# Mutating a nanobody against a DUF4398 domain-containing protein

The target is a DUF4398 domain-containing protein from Nitrospiraceae: MSQSVKRAQRNSHTGIYTVLCVWSFLMAGCQEPPIHQLQEARQAVEKAKREGAYTYAPDLYSLAESELTVGEEEFYNQSRKIFWARDYSMATRLMMLAQTDAHQALALAQDEKQKSSM

The starting nanobody, numbered sequentially along its chain: QVQLQESGGGLVQAGGSLRLSCAASGRTDDLVAIGWFRQAPGKEREFVTAIHVLTGYANYADSVKGRFTISRDNAKNTAYLQMNSLKPEDTAVYYCAGSTRSIHRPPSSYAYWGQGTQVTVSS

Folding the sequences together gives this model.
């Protein structure tokens, strides 16, 4: 596997870096199941819900929930395939988007709750 | 990196319909959202709608809910805006916008922009 690269030198020569299209190719062919990312995305969405994001940040919460739902469906679809046909890159991307958007929904909901209690 | 091209603008009478297209080309696999903004003369560019290209989730400005519908065709890397029940206040230049992040309403959240297409709704 090519080594990681500094931003300006993301092309590999012994230093991690002919990898951009090769990374996509390798990620598609040999990825581990994204169990950790799934757990983190689920926890982020659930925490946002518990803190009131459904009420105080409904658009961001609904967006994050949609990303998690589709990410979970994609994860399931890939896990049903024979192991050499699996590709978790889409599920992982959706889980990461869900986590990011849930964190933003949480932050907005906490801010809006503070305003409404004034 | 990503080029966006709008089409479908024109002149239409109030109550009429138009369908705008936004074709994306280049490195489109990083796109997460495609949206539409509009700008009337003397006004700031305002959010109209956007669609999440991975999930199909769509968000609409209140002023267009029930009249406008955004859709996507991922095989063609194209988003469509069906505009029904058009009003003179819908007159504006419509811009397609693309983001590598999720849907947000501020224009500053979108990295890629088309050149715009004029929509004129006569009374």

Every structure and binding outcome described here is a computer prediction, not a measurement.

## Trial 1: T55I

What does T55I do in the nanobody's CDR2?

Result: The mutant is predicted to bind more tightly and becomes the current lead. Threonine rests against the target's S66, E67 and V70, and isoleucine keeps these contacts while also reaching L94. Extra nonpolar contact probably outweighs the loss of a hydrogen bond between binder N59 and target D59.

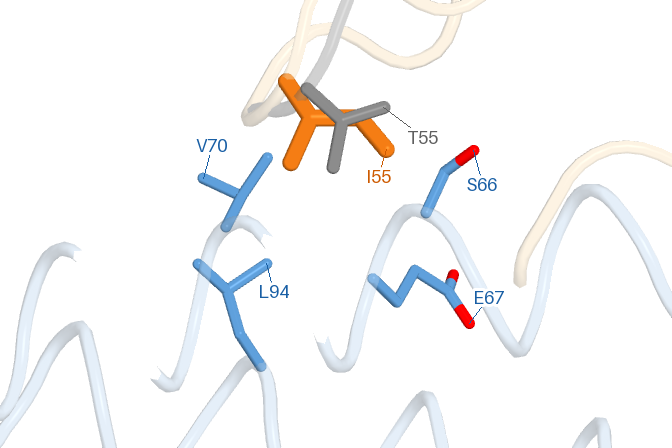
T55I beside target S66, E67, V70 and L94, with the old side chain gray, the new one orange and target residues blue. Throughout, dashed lines are the polar contacts of just the one model drawn; only those that persist from model to model count as bonds in the text.

## Trial 2: L54V/I55E/S102Q

How does L54V/I55E/S102Q compare with the current lead?

Result: It falls far behind in the prediction, with no reliable placement on the target. In the lead, L54 lies against target M90, R93 and L94, while S102 in CDR3 hydrogen-bonds to target E67 and D101. Glutamate at 55 may be repelled by E67, but shortening 54 or enlarging 102 could also contribute.

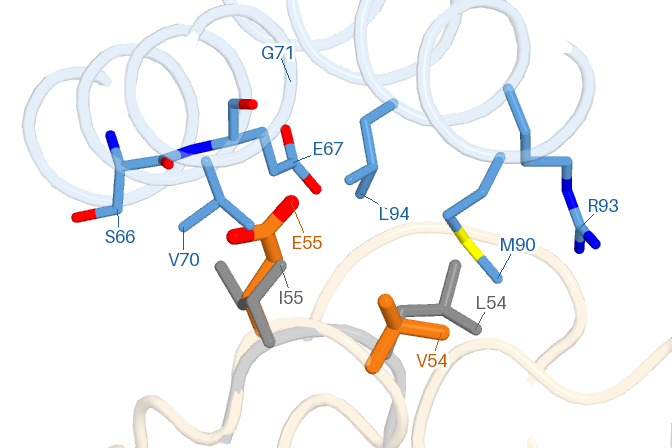
I55E and L54V laid onto the earlier design's pose, near target E67, V70, M90 and L94.

## Trial 3: L31Y/T100Q/S102G

What follows from L31Y in CDR1 with T100Q/S102G in CDR3?

Result: The variant is predicted to bind much more weakly, and its position is uncertain. In the lead, L31 only grazes target R93 and T100 makes no lasting contact. Glycine removes the hydroxyl suited to hydrogen bonding with target E67 and D101, making S102G a plausible but unproven cause.

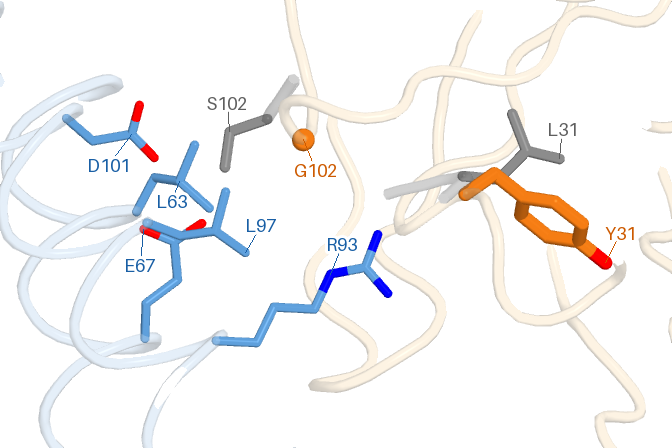
S102G and L31Y with target L63, E67, R93, L97 and D101.

## Trial 4: I55S

How does the nanobody fare with I55S?

Result: It comes out far behind in the prediction. Serine hydrogen-bonds to target S66 and still touches V70, but loses E67 and L94. Neither that bond nor a new contact between binder H52 and target L63 compensates. The order of isoleucine, threonine, then serine suggests that position 55 rewards nonpolar bulk.

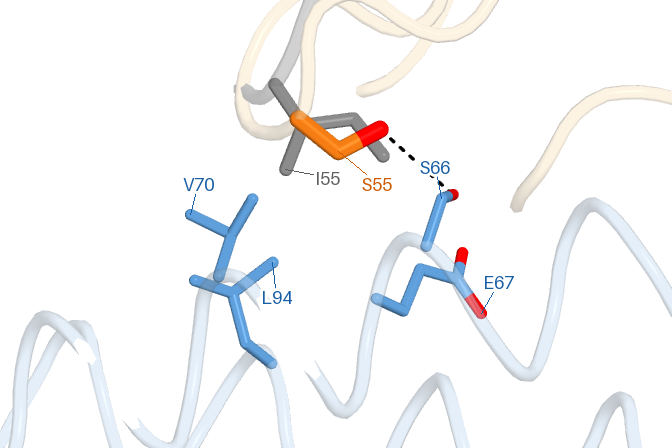
I55S with target S66, E67, V70 and L94.

## Trial 5: D29E/S102N

What happens with D29E/S102N, which enlarges two polar side chains?

Result: Predicted binding is much weaker, and no dependable complex emerges. In the lead, D29 hydrogen-bonds to target R93 through the backbone, which glutamate could preserve. Asparagine may fit poorly where serine meets target L63, E67 and D101, though this pair cannot separate the two effects.

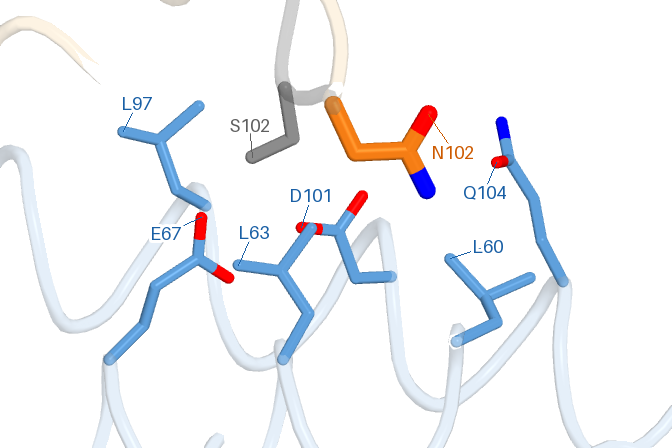
S102N among target L63, E67, L97 and D101.

## Trial 6: T100D

What does T100D change in CDR3?

Result: The mutant is predicted to bind more weakly. Neither residue makes sustained contact with the target, and binder R105 even gains a salt bridge to target D59. The contacts do not explain the setback.

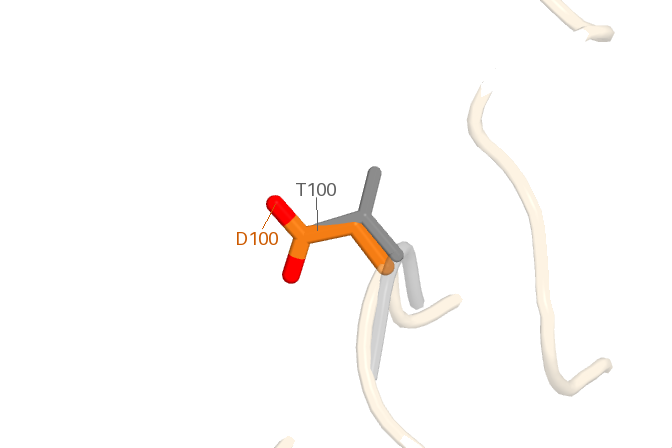
T100D, with no target residue close enough to be drawn.

## Trial 7: D29E

What does D29E do alone?

Result: It comes out about level in the prediction and is not kept. The backbone hydrogen bond to target R93 survives, as expected for a contact that depends little on side-chain length. This points to S102N as the likelier source of the loss in trial 5.

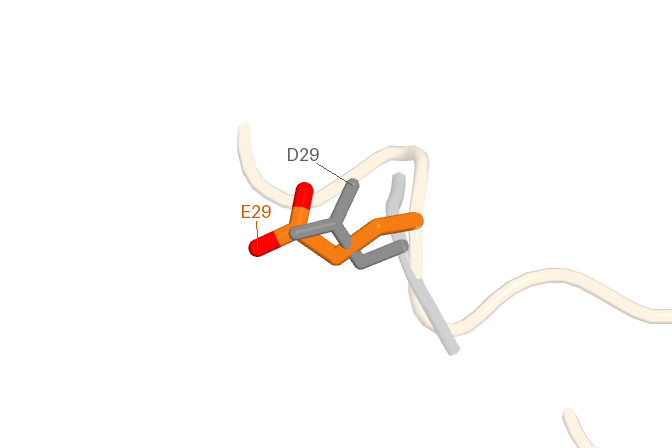
D29E, with no target residue near enough to show.

## Trial 8: V32A

How does V32A in CDR1 affect the design?

Result: It comes out behind in the prediction. Alanine still touches target L97, as valine does, but binder L54 loses its contact with target M90. Valine's two extra methyl groups may help seat the neighboring nonpolar contacts.

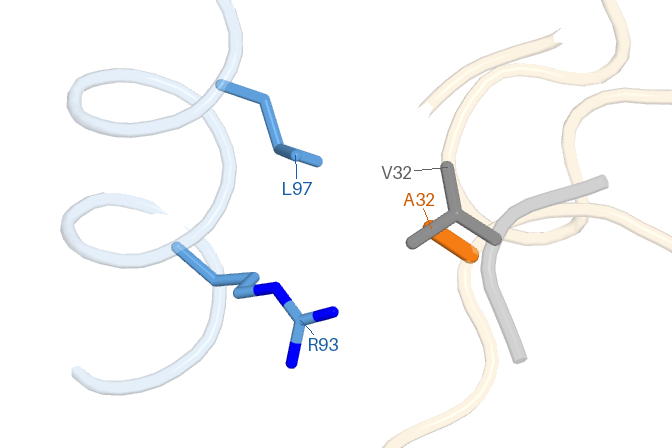
V32A beside target R93 and L97.

## Trial 9: L54V/R105K

Where do the conservative mutations L54V/R105K leave the nanobody?

Result: It is predicted to bind more weakly. The shorter valine keeps target M90 and L94 but loses R93, and binder I55 slips away from L94. Lysine keeps the charge at 105 without arginine's light contact with target D59. Either change could be responsible.

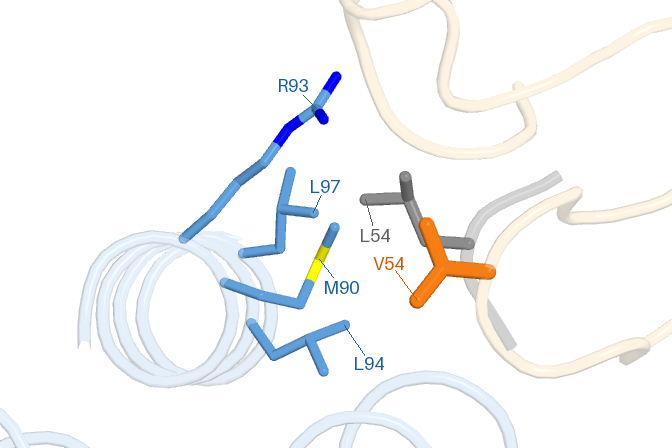
L54V with target M90, R93, L94 and L97.

## Trial 10: R101F/R105N

What is the effect of replacing two CDR3 arginines through R101F/R105N?

Result: The pair lands behind in the prediction. Position 101 trades a faint contact with target Q104 for one with L97, and N105 no longer reaches target D59. Binder I103 settles against target L63, but losing positive charge near an acidic surface may cost more.

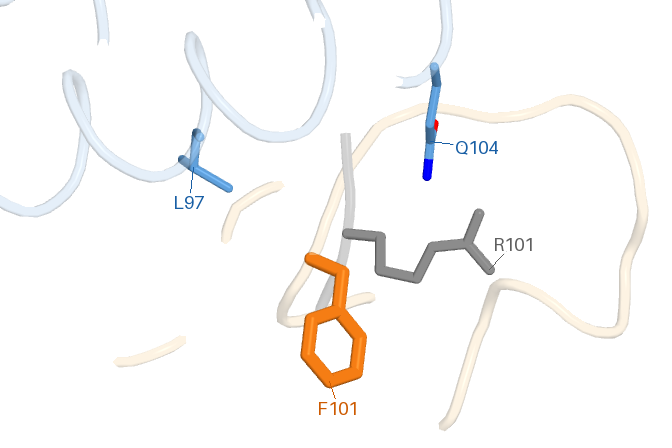
R101F near target L97 and Q104.

## Trial 11: I55T/H104R/R105P

How does I55T/H104R/R105P perform?

Result: It is predicted to bind far more weakly, without a trustworthy binding position. Threonine reverses the gain of trial 1, arginine replaces a histidine that skims target L60 and Q104, and proline removes the charge near target D59. Since the starting design docks with T55, the CDR3 changes probably contribute, perhaps because proline restricts the loop.

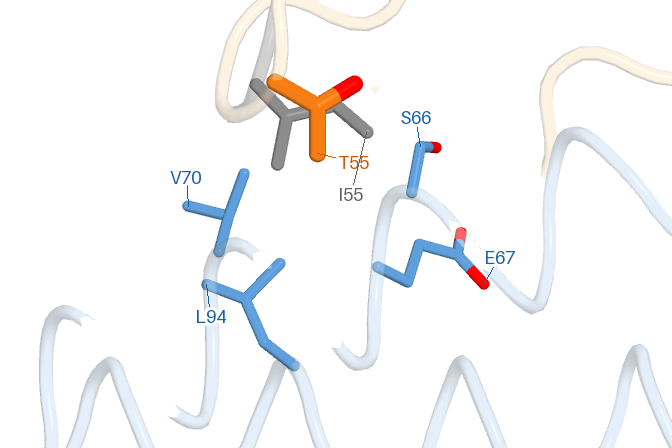
I55T beside target S66, E67, V70 and L94.

## Trial 12: L54Q/S102N/I103Y

What comes of L54Q/S102N/I103Y?

Result: The variant trails far behind in the prediction and cannot be placed with confidence. Glutamine brings a polar amide to the site formed by target M90, R93 and L94, while tyrosine adds bulk where I103 brushes target L63. S102N again accompanies a large loss, although it is not isolated.

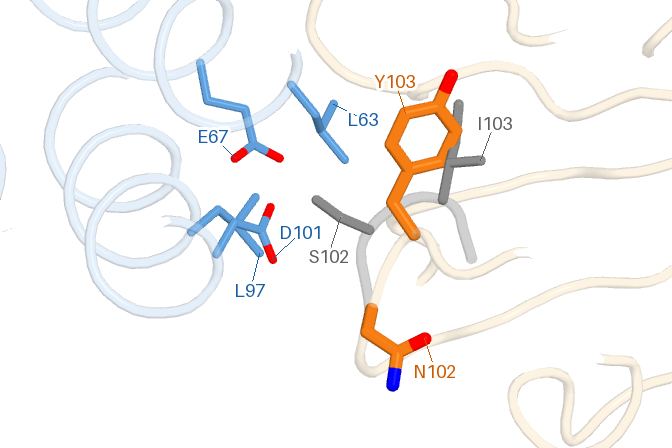
S102N and I103Y laid onto the earlier design's pose, near target L63, E67, L97 and D101.

## Trial 13: D29E/R101L/R105F

How does D29E/R101L/R105F measure up?

Result: Predicted binding is weaker. E29 retains the backbone bond to target R93, L101 loses the slight contact with target Q104, and F105 grazes target D59 but cannot form a salt bridge. Because D29E alone makes little difference, the arginine replacements are the likelier cause.

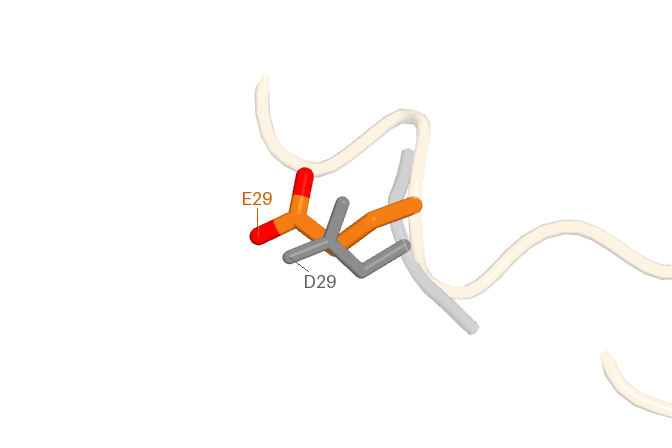
D29E, shown without any target residue in range.

## Trial 14: V32L/Y57H

What does V32L in CDR1 do together with Y57H in CDR2?

Result: The design comes out far behind in the prediction, with its docking unresolved. In the lead, V32 meets target L97 and Y57 lies across target L63 and S66. Leucine may crowd the first site, or the smaller, more polar histidine may cover the second poorly.

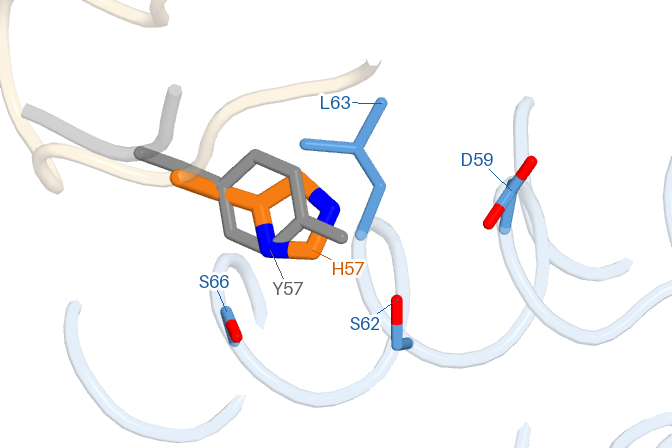
Y57H with target D59, S62, L63 and S66.

## Trial 15: V53L/A58T

What happens when V53L/A58T enlarges two CDR2 residues?

Result: The variant is predicted to bind more tightly and becomes the current lead, joining both mutations to T55I. Neither position contacts the target consistently before or after, but binder Y57 gains a hydrogen bond to target S62. The pair may subtly reposition the loop, though neither can be credited alone.

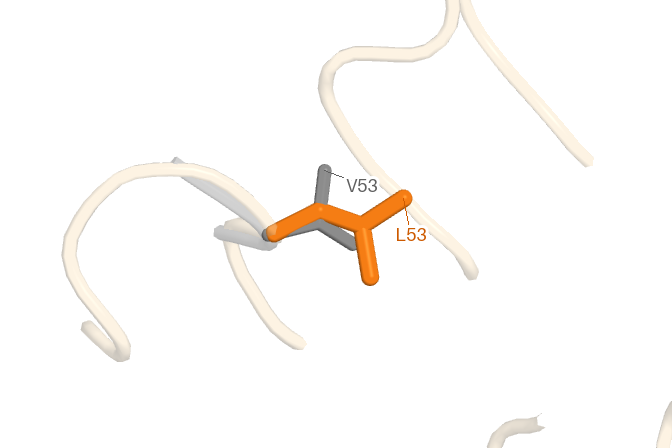
V53L, with no target residue close enough to appear.

## Trial 16: D30E/R101T/H104R

How does D30E in CDR1 combine with R101T/H104R in CDR3?

Result: The combination comes out ahead in the prediction, and all three mutations enter the current lead. E30 keeps the backbone hydrogen bond to target R93, while T101 gives up a marginal contact with target Q104. Where histidine only skims the surface, the longer, positively charged R104 forms a salt bridge with target D101 and a hydrogen bond to Q104. That is the likeliest source of the gain, though H104R is not isolated and also appears in trial 11's large loss.

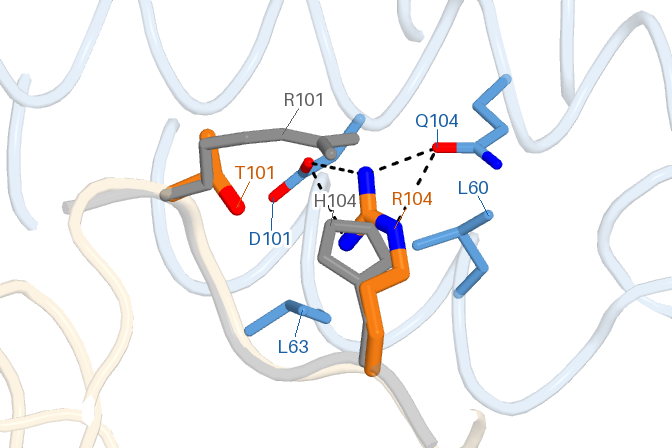
H104R and R101T with target L60, L63, D101 and Q104.

## Trial 17: L54F/S102R/I103A

What does L54F/S102R/I103A do to the current lead?

Result: It is predicted to bind much more weakly, and no convincing complex forms. Phenylalanine puts a rigid ring where leucine fits against target M90, R93 and L94, and alanine shortens a side chain near target L63. Arginine complements the charges of target E67 and D101 but may be too large for serine's place. Any of the three could contribute.

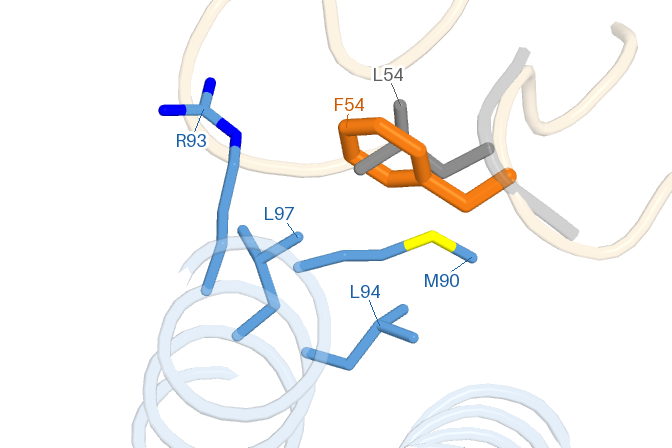
L54F with target M90, R93, L94 and L97.

## What does this target want from a binder?

The best design carries D30E/V53L/T55I/A58T/R101T/H104R and comes out far ahead of the start, with a confidently predicted interface: QVQLQESGGGLVQAGGSLRLSCAASGRTDELVAIGWFRQAPGKEREFVTAIHLLIGYTNYADSVKGRFTISRDNAKNTAYLQMNSLKPEDTAVYYCAGSTTSIRRPPSSYAYWGQGTQVTVSS

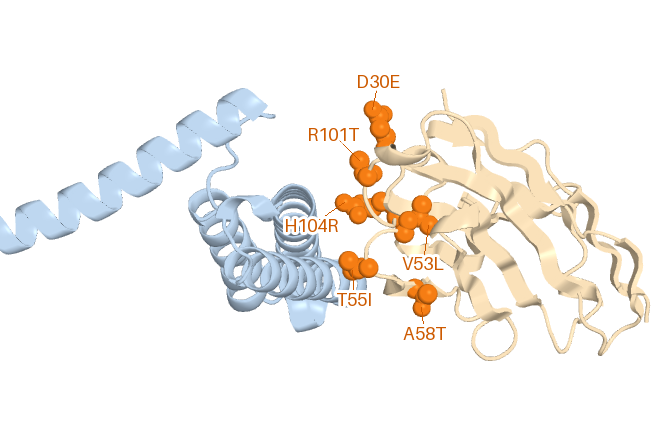
The final complex, with the target pale blue, the binder pale orange and side chains that differ from the start as orange spheres.

The predictions favor well-fitted nonpolar side chains on the target's helices: binder V32 against L97, L54 against M90, R93 and L94, and I55 against S66, E67, V70 and L94. Binder Y57 covers target L63 and hydrogen-bonds to S62. Positions 29 and 30 hold target R93 through backbone bonds and appear to accept aspartate or glutamate.

At the target's acidic residues, the predictions favor hydrogen-bond donors and positive charge. Binder H52 bonds to E67, the small S102 bridges E67 and D101, R104 pairs with D101, and R105 pairs with D59, although that last contact varies between designs.

They disfavor shrinking binder positions 32 or 55 and placing aspartate at 100. Every variant replacing L54, Y57, S102 or R105 also falls behind in the prediction, but always with other mutations present, so the case for keeping each is less direct.